# Reading an antibody interface on ribosomal protein uL29

The target is bacterial uL29, a protein of the large ribosomal subunit. The site is mostly helical, with hydrophobic Ile16, Val23, Ile24 and Met62 set among acidic Asp17 and Glu21 and basic Arg27, Lys28, Lys65 and Lys69 in the numbering below.

SEQUENCES_NOTE

Target: MVVSKVKLSEMRERTIDELGEQVIALRKKLLELRLNKSLHKLENTAEIASAKNEIAQLKTVMREKQLQK

Starting antibody Fv: VH: QVQLVQSGAEVKKPGSSVKVSCKASGGTFSSYLMSWVRQAPGQGLEWMGGIFPILGFANYAQKFQGRVTITADESTSTAYMELSSLRSEDTAVYYCARRPLKLLVPLRERAEQGEIWGQGTTVTVSS VL: QSALTQPASVSASPGQSITISCTGTSSDIGAYHYVSWYQQHPGKAPKLLIFDNSVRPSGVSHRFSGSKSGNTASLTISGLQAEDEADYYCSSWLSSDDKVFGTGTKVTVL

Predicted complex (target, then binder):
């Protein structure tokens, strides 16, 4: 499953619904990366960290947008 | 096949609250966004908000912020919309709708699923 | 103002084609916001006709087509039939992260 990275600058230009979909897609990608890591050791460590960081950023931006309403 | 079945009509007094349910027949909520839309008599459609059930995250229209709460129970495949501090202008038919997620569901499958709407719930607010 | 603007009514004879416009600002209907179209018969829930500007769900007649250019989306109904007599709404997103429906268009088949 391929999920394109969204930069923080782009996150603020997207709708809350688009950001929420990205979180769900990254959660699914993260599950796949964790399975692959258990089979292939270290190749996925940087991707797992990147996915976690993007999810955290997305949730922060979503909360900010929700509060500005 | 798949249907959204909403709770029955309600008659409410001003200042009270109403909670409308919307049960999906079949499947989980995991690949869907659930939305609430209302329509006052003789008027157009008005979006109230929506929820990603798997996240538990709801987005509300500015007009309803502070008065509306949208929730979902994944175990029963049921979404809820609660509107508080009811006024006569809240008299309307309330619809729920379900759409597939664009990032998780390919275009062909999204076209096959379309968008599913509930039958509507009439809420009358009378003094 | 928060609504997408549509003509209040459009009428034509069976077999003719009509086009319904849906106009907003660049922040509402621009390069970045997808438009949906809905059909609603009296007493019924809305039915999705078009999503992602121009895509028809399965079971929607090829007589319905959607397009978007600049700040205007259009729904075209070709070969107008009696059952097309209904209300039609566009929908898109505002910059405030609110979804909005257009003002609605009543189509009358003469």
């Amino acid at each position: 499953m391929v999920v394109s990275k969204v930069k923080l600058s782009e996150m603020r230009e997207r709708t809350i619904d688009e950001l929420g979909e990205q979180v769900i897609a990254l959660r699914k990608k993260l599950l796949e990366l964790r399975l692959n890591k258990s089979l292939h050791k270290l190749e996925n460590t940087a991707e797992i960290a990147s996915a976690k960081n993007e999810i955290a950023q997305l949730k922060t931006v979503m909360r900010e947008k929700q509060l500005q309403k | 096949q798949v249907q959204l079945v909403q709770s029955g009509a309600e008659v409410k007094k001003p200042g009270s609250s109403v909670k409308v349910s919307c049960k999906a027949s079949g499947g989980t909520f995991s690949s869907y966004l659930m939305s609430w839309v209302r329509q006052a008599p003789g008027q157009g459609l008005e979006w109230m908000g929506g929820i990603f059930p798997i996240l538990g995250f709801a987005n509300y229209a500015q007009k309803f912020q502070g008065r509306v709460t949208i929730t979902a129970d994944e175990s029963t495949s049921t979404a809820y919309m609660e509107l508080s501090s009811l006024r006569s202008e809240d008299t309307a038919v309330y619809y729920c709708a379900r759409r597939p997620l664009k990032l998780l569901v390919p275009l062909r499958e999204r076209a096959e699923q379309g968008e599913i709407w509930g039958q509507g719930t009439t809420v009358t607010v009378s003094s | 103002q928060s609504a997408l603007t549509q003509p209040a009514s459009v009428s034509a004879s069976p077999g003719q084609s009509i086009t319904i416009s849906c106009t907003g600002t660049s922040s509402d209907i621009g390069a970045y916001h997808y438009v949906s179209w809905y059909q609603q018969h009296p007493g019924k829930a809305p039915k999705l006709l078009i999503f992602d500007n121009s895509v028809r769900p399965s079971g929607v007649s090829h007589r319905f087509s959607g397009s978007k250019s600049g700040n205007t989306a259009s729904l075209t109904i070709s070969g107008l039939q009696a059952e097309d007599e209904a209300d039609y709404y566009c929908s898109s997103w505002l910059s405030s992260d609110d979804k909005v429906f257009g003002t609605g268009t009543k189509v009358t088949v003469l």

Heavy and light chain residues carry the prefixes H: and L:, and target residues carry none. Numbering runs sequentially along each chain. Nothing here is measured: structures and binding effects are all computational predictions. Each round alters the template, the best design so far.

## CDR-H2 and CDR-L3

Round 1 makes H:F52Y, L:S96L and L:D97I. H:Phe52 lies against Asp17, Gly20, Glu21 and Ile24, and L:Ser96 grazes Lys69. L:Asp97 touches Thr15, hydrogen-bonds with Ile16 and Lys69, and forms a salt bridge with Lys65. The predicted effect is strongly negative, and no reliable pose emerges. Losing the aspartate's polar links is a possible cause.

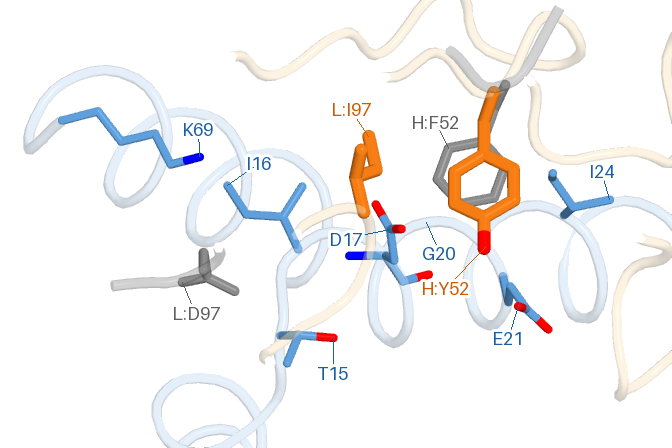
H:F52Y and L:D97I overlaid on the earlier pose near Ile16, Asp17 and Lys69, with old side chains gray, new ones orange and target residues blue. Throughout, dashed lines are the polar contacts of just the one model drawn; only those that persist from model to model count as bonds in the text.

Round 2 pairs H:F52A with H:F57L, whose original ring rests on Ile16, Met62 and Gln66. The variant scores far below the template. The pose shifts, H:Ala52 has no stable contact, and H:Leu57 keeps only Ile16. Together, the rings probably supply surface that smaller residues cannot.

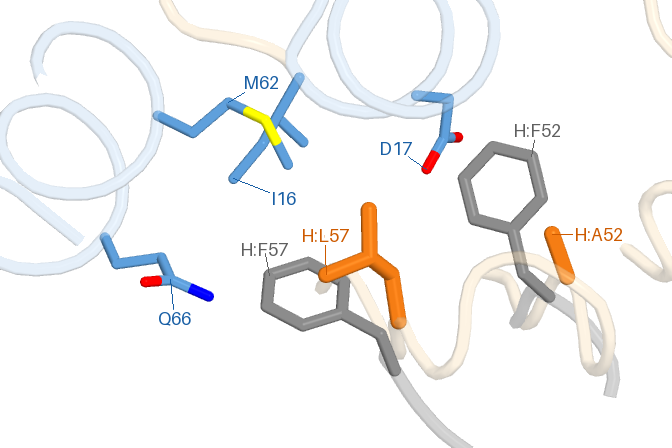
H:F57L and H:F52A near Ile16, Asp17, Met62 and Gln66, with the old binder overlaid on the new pose.

Round 3 tries H:L55V, H:K102N and L:W93Y. H:Leu55 covers Gly20, Val23, Ile24 and Arg27, the H:Lys102 backbone bonds to Glu21, and L:Trp93 touches Thr15 and Asp17. The predicted effect is about neutral, and the template stays. Valine retains Val23 and Ile24, the backbone bond survives, and tyrosine adds a hydrogen bond to Asp17, so small losses and gains may cancel.

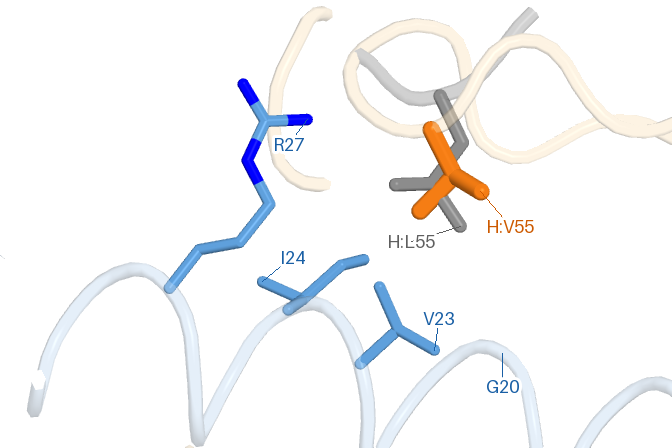
H:L55V beside Gly20, Val23, Ile24 and Arg27.

## Around Ile24, Arg27 and Lys28

Round 4 introduces H:I54D and L:L94S. H:Ile54 contacts Ile24, while L:Leu94 has no lasting partner. This design scores above the template, and both replacements carry forward. H:Asp54 keeps Ile24 and adds a backbone hydrogen bond to Arg27, L:Ser94 brushes Thr15, and L:Tyr32 reaches Glu18. An acid plausibly suits this basic edge, though neither replacement is tested alone.

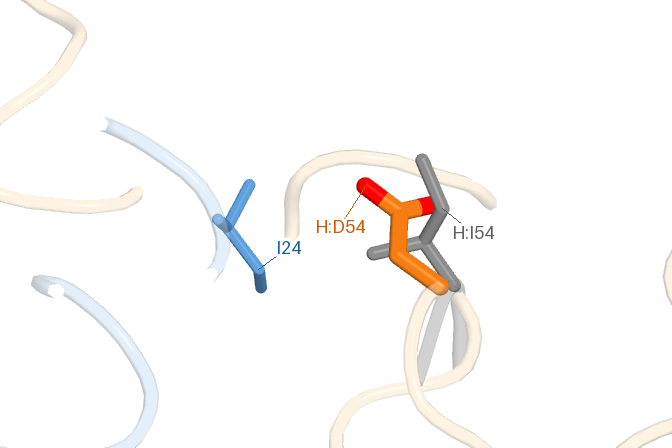
H:I54D next to Ile24.

Round 5 combines H:S31N, H:G56S and H:P106S. Of the old residues, only H:Ser31 approaches the target, skimming Lys28. The predicted effect is positive, and all three join the template. H:Asn31 hydrogen-bonds to Lys28, perhaps because its amide reaches farther than a hydroxyl, and H:Gln65 now meets Lys69. The new serines make no stable contact but could influence loop shape.

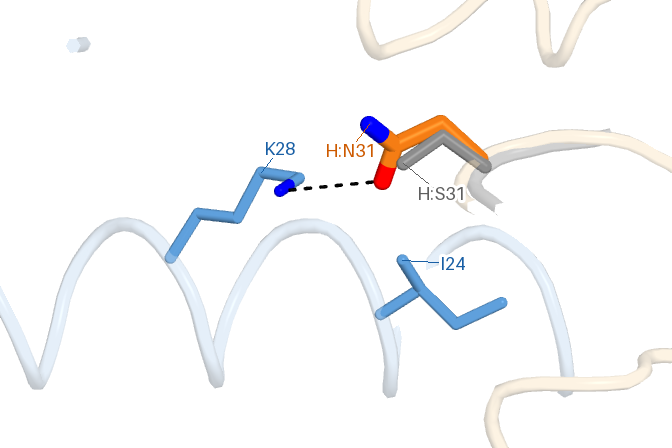
H:S31N with Ile24 and Lys28.

## The central helix and the Lys69 end

Round 6 brings H:A58G, H:L101F and L:D98I. The H:Ala58 backbone bonds to Gln66, H:Leu101 sits on Glu21 and Ile24, and L:Asp98 pairs with Lys69. The result scores well below the template, a large drop. Glycine and phenylalanine preserve their contacts, but isoleucine cannot form the salt bridge, and H:Tyr60 and H:Gln65 also release Lys69. A loosened hold on that lysine is the likeliest explanation.

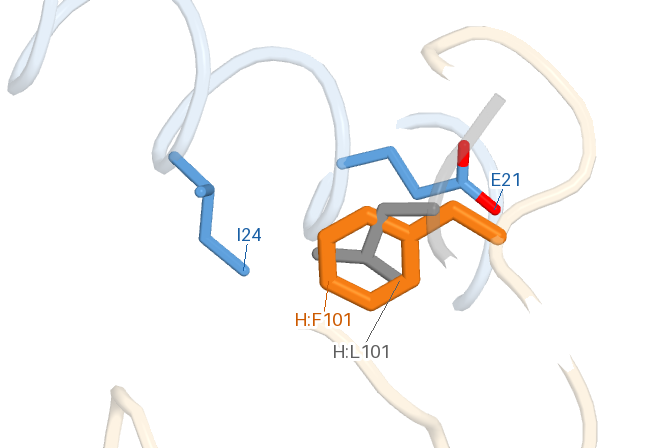
H:L101F against Glu21 and Ile24.

In round 7, H:F52Y, H:L55E and H:F57V alter the hydrophobic row spanning Ile16, Gly20, Val23, Ile24 and Met62. The predicted effect is sharply negative. H:Tyr52 adds hydrogen bonds to Asp17, and H:Glu55 forms salt bridges with Arg27 and Lys59. However, H:Glu55 leaves Gly20 and Ile24, H:Val57 reaches only Met62, and H:Asp54 loses its Arg27 bond. The new polar links apparently cannot repay the lost packing.

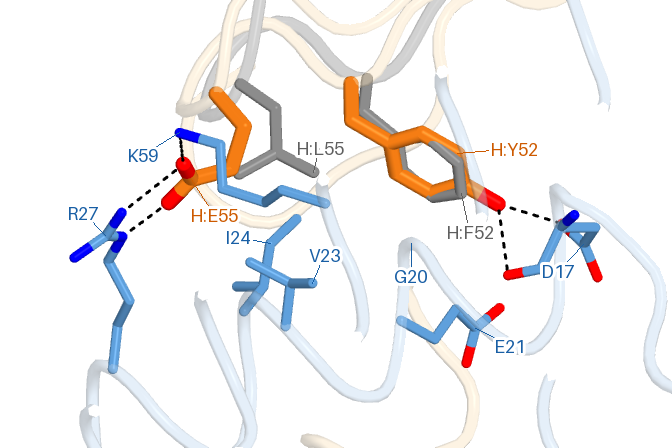
H:F52Y and H:L55E among Asp17, Glu21, Val23, Arg27 and Lys59.

Round 8 tests H:N59T, H:L104T and L:D97R. H:Asn59 touches Ile16 and bonds to Lys69, H:Leu104 rests on Ala25 and Lys28, and L:Asp97 links Ile16, Lys65 and Lys69. The design scores below the template. H:Thr104 keeps its partners and adds Met1, but H:Thr59 drops Lys69, and L:Arg97 turns to the Gln66 and Gln68 backbones. Both light-chain salt bridges vanish, suggesting that positive charge fits poorly among these lysines.

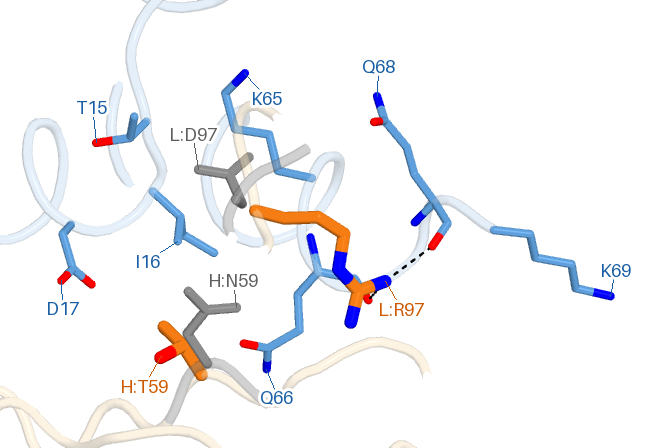
L:D97R and H:N59T near Ile16, Lys65, Gln66, Gln68 and Lys69.

Round 9 applies H:F57W, H:L101I and L:Y32F. H:Phe57 contacts Ile16, Met62 and Gln66, H:Leu101 contacts Glu21 and Ile24, and L:Tyr32 has no steady partner in this template. The predicted effect is negative. The new residues keep the same partners, so direct contacts explain little, although H:Leu103 loses its backbone bond to Glu21.

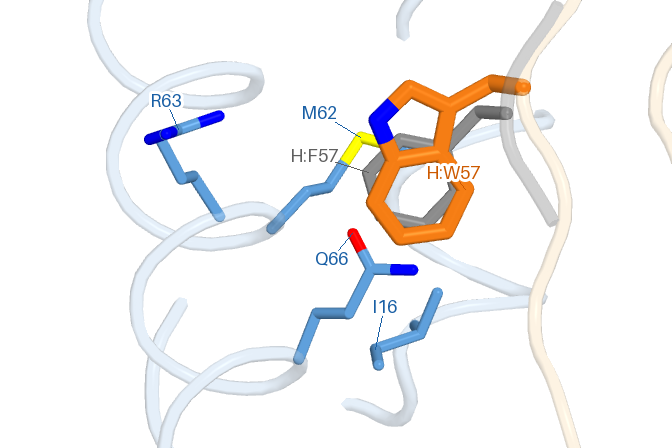
H:F57W beside Ile16, Met62, Arg63 and Gln66.

## The Asp17 and Glu21 patch and its flanks

Round 10 makes H:L55M, H:N59Y and H:R99H. H:Leu55 covers the helix from Gly20 to Arg27, H:Asn59 meets Ile16 and Lys69, and H:Arg99 forms salt bridges with Asp17 and Glu21. The variant scores below the template. Methionine moves toward Lys59 and Met62, tyrosine keeps only Ile16, and histidine loses contact. Short and mostly uncharged, histidine is probably a poor partner for the acids.

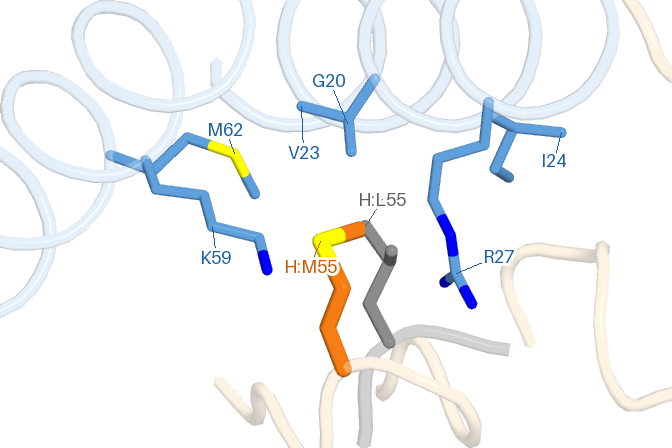
H:L55M among Val23, Ile24, Arg27, Lys59 and Met62.

Round 11 changes CDR-H3 with H:L101V, H:L103T and H:G114A. H:Leu101 lies on Glu21 and Ile24, H:Leu103 covers Glu21, Gln22 and Ala25 with a backbone bond to Glu21, and H:Gly114 has no stable contact. Here the predicted effect is negative. Valine keeps its partners and alanine gains none, while threonine bonds to the Glu21 backbone but gives up the packing. That lost cover may be the cost.

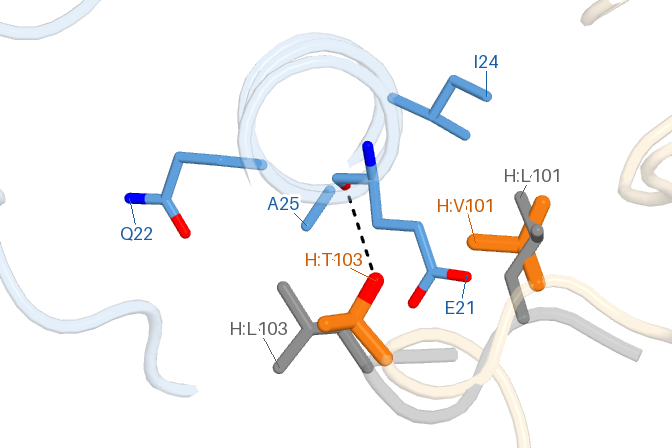
H:L103T and H:L101V with Glu21, Gln22, Ile24 and Ala25.

Round 12 uses H:D54H, L:Y32I and L:W93F. H:Asp54 meets Ile24 and Arg27, L:Tyr32 lacks a steady partner, and L:Trp93 now rests on Asp17. The design scores below the template. L:Phe93 touches Thr15 and Asp17, and L:Ile32 grazes Glu13, but the bonds to Arg27 and, from H:Asn31, to Lys28 disappear. This fits a benefit from polar links along the basic edge.

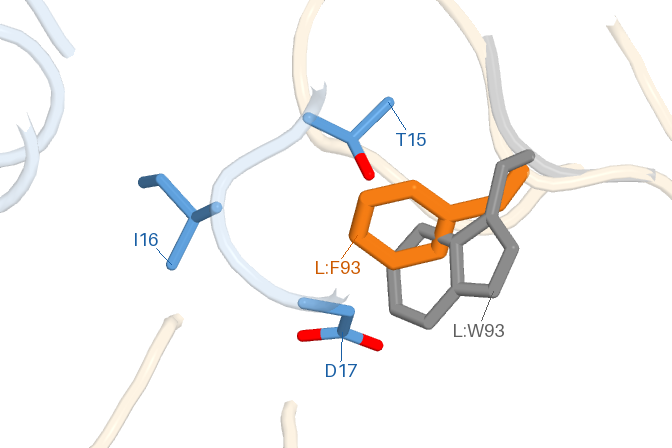
L:W93F near Thr15, Ile16 and Asp17.

Round 13 joins H:L55M with H:N59W, replacing the leucine over Gly20, Val23, Ile24 and Arg27 and the asparagine at Ile16 and Lys69. It scores about level with the template, which is retained. Methionine covers Val23, Ile24 and Met62, while tryptophan spreads over Ile16, Asp17 and Lys69. Broader packing may offset the missing hydrogen bond, and this tolerance of methionine points to the other replacements in round 10.

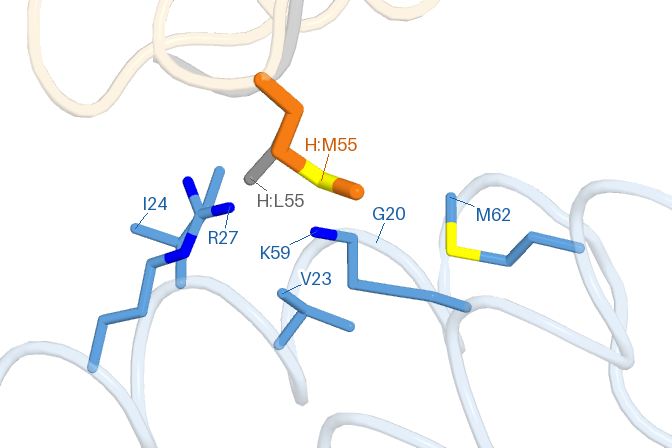
H:L55M alongside Gly20, Val23, Ile24, Arg27 and Met62.

Round 14 couples H:R99H and H:L101K, where arginine pairs with Asp17 and Glu21 and leucine touches Glu21 and Ile24. The predicted effect is negative. Histidine again loses contact, and H:Lys101 abandons the packing and sits near Lys28. Lost attraction and added repulsion probably both contribute.

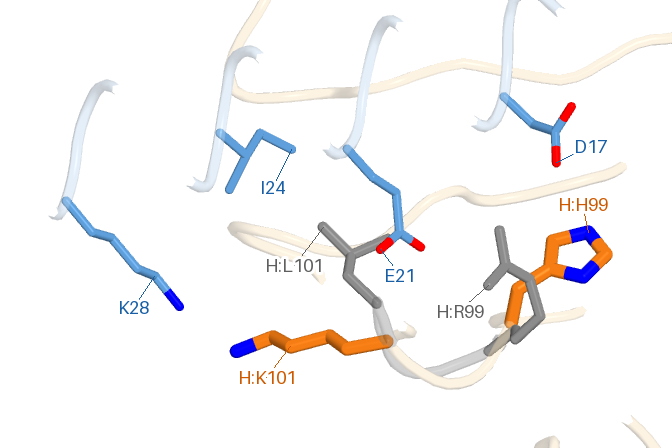
H:L101K and H:R99H with Asp17, Glu21, Ile24 and Lys28.

Round 15 makes H:L104M and L:D97K. The leucine contacts Ala25 and Lys28, and the aspartate ties together Thr15, Ile16, Lys65 and Lys69. This variant scores below the template. Methionine keeps its partners and adds Met1, while L:Lys97 retains the backbone bond to Lys69 but swings to Gln68. As with arginine, charge reversal forfeits the Lys65 salt bridge, a likely penalty.

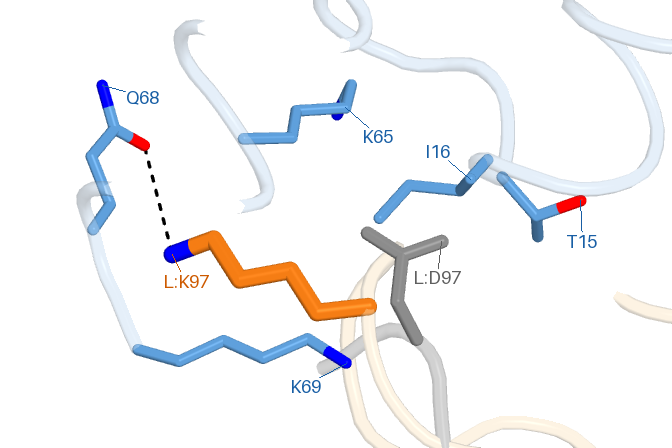
L:D97K near Thr15, Ile16, Lys65, Gln68 and Lys69.

## The whole interface

The best design comes from round 5 and carries H:S31N, H:I54D, H:G56S, H:P106S and L:L94S. It scores far above the start, with a confidently predicted interface.

Its sequence: VH: QVQLVQSGAEVKKPGSSVKVSCKASGGTFSNYLMSWVRQAPGQGLEWMGGIFPDLSFANYAQKFQGRVTITADESTSTAYMELSSLRSEDTAVYYCARRPLKLLVSLRERAEQGEIWGQGTTVTVSS VL: QSALTQPASVSASPGQSITISCTGTSSDIGAYHYVSWYQQHPGKAPKLLIFDNSVRPSGVSHRFSGSKSGNTASLTISGLQAEDEADYYCSSWSSSDDKVFGTGTKVTVL

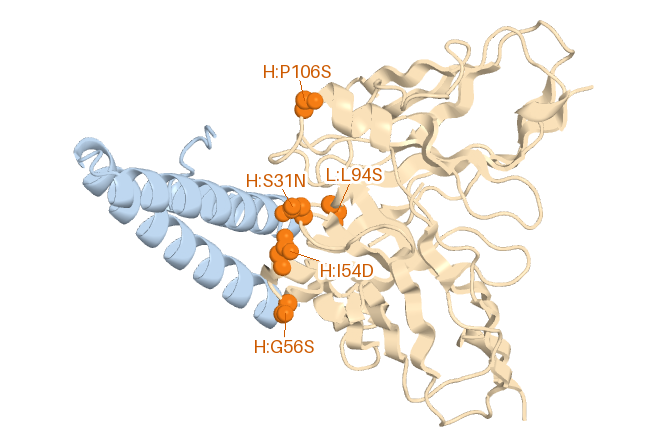
The whole final complex, target pale blue and binder pale orange, with side chains that differ from the start as orange spheres.

The predictions favor a hydrophobic center bordered by matched charges, though grouped replacements leave individual contributions uncertain. The center is carried by phenylalanine at H:52 and H:57 and leucine at H:55, H:101, H:103 and H:104. Valine or methionine appears tolerable at H:55, as do tryptophan at H:59, asparagine at H:102 and tyrosine at L:93.

Around it, the models prefer H:Arg99 facing Asp17 and Glu21, L:Asp97 and L:Asp98 facing Lys65 and Lys69, and H:Asp54 and H:Asn31 along Arg27 and Lys28. They disfavor shrinking the CDR-H2 rings, trading central packing for polar contacts, removing the salt bridges, and placing new positive charge beside the target's lysines.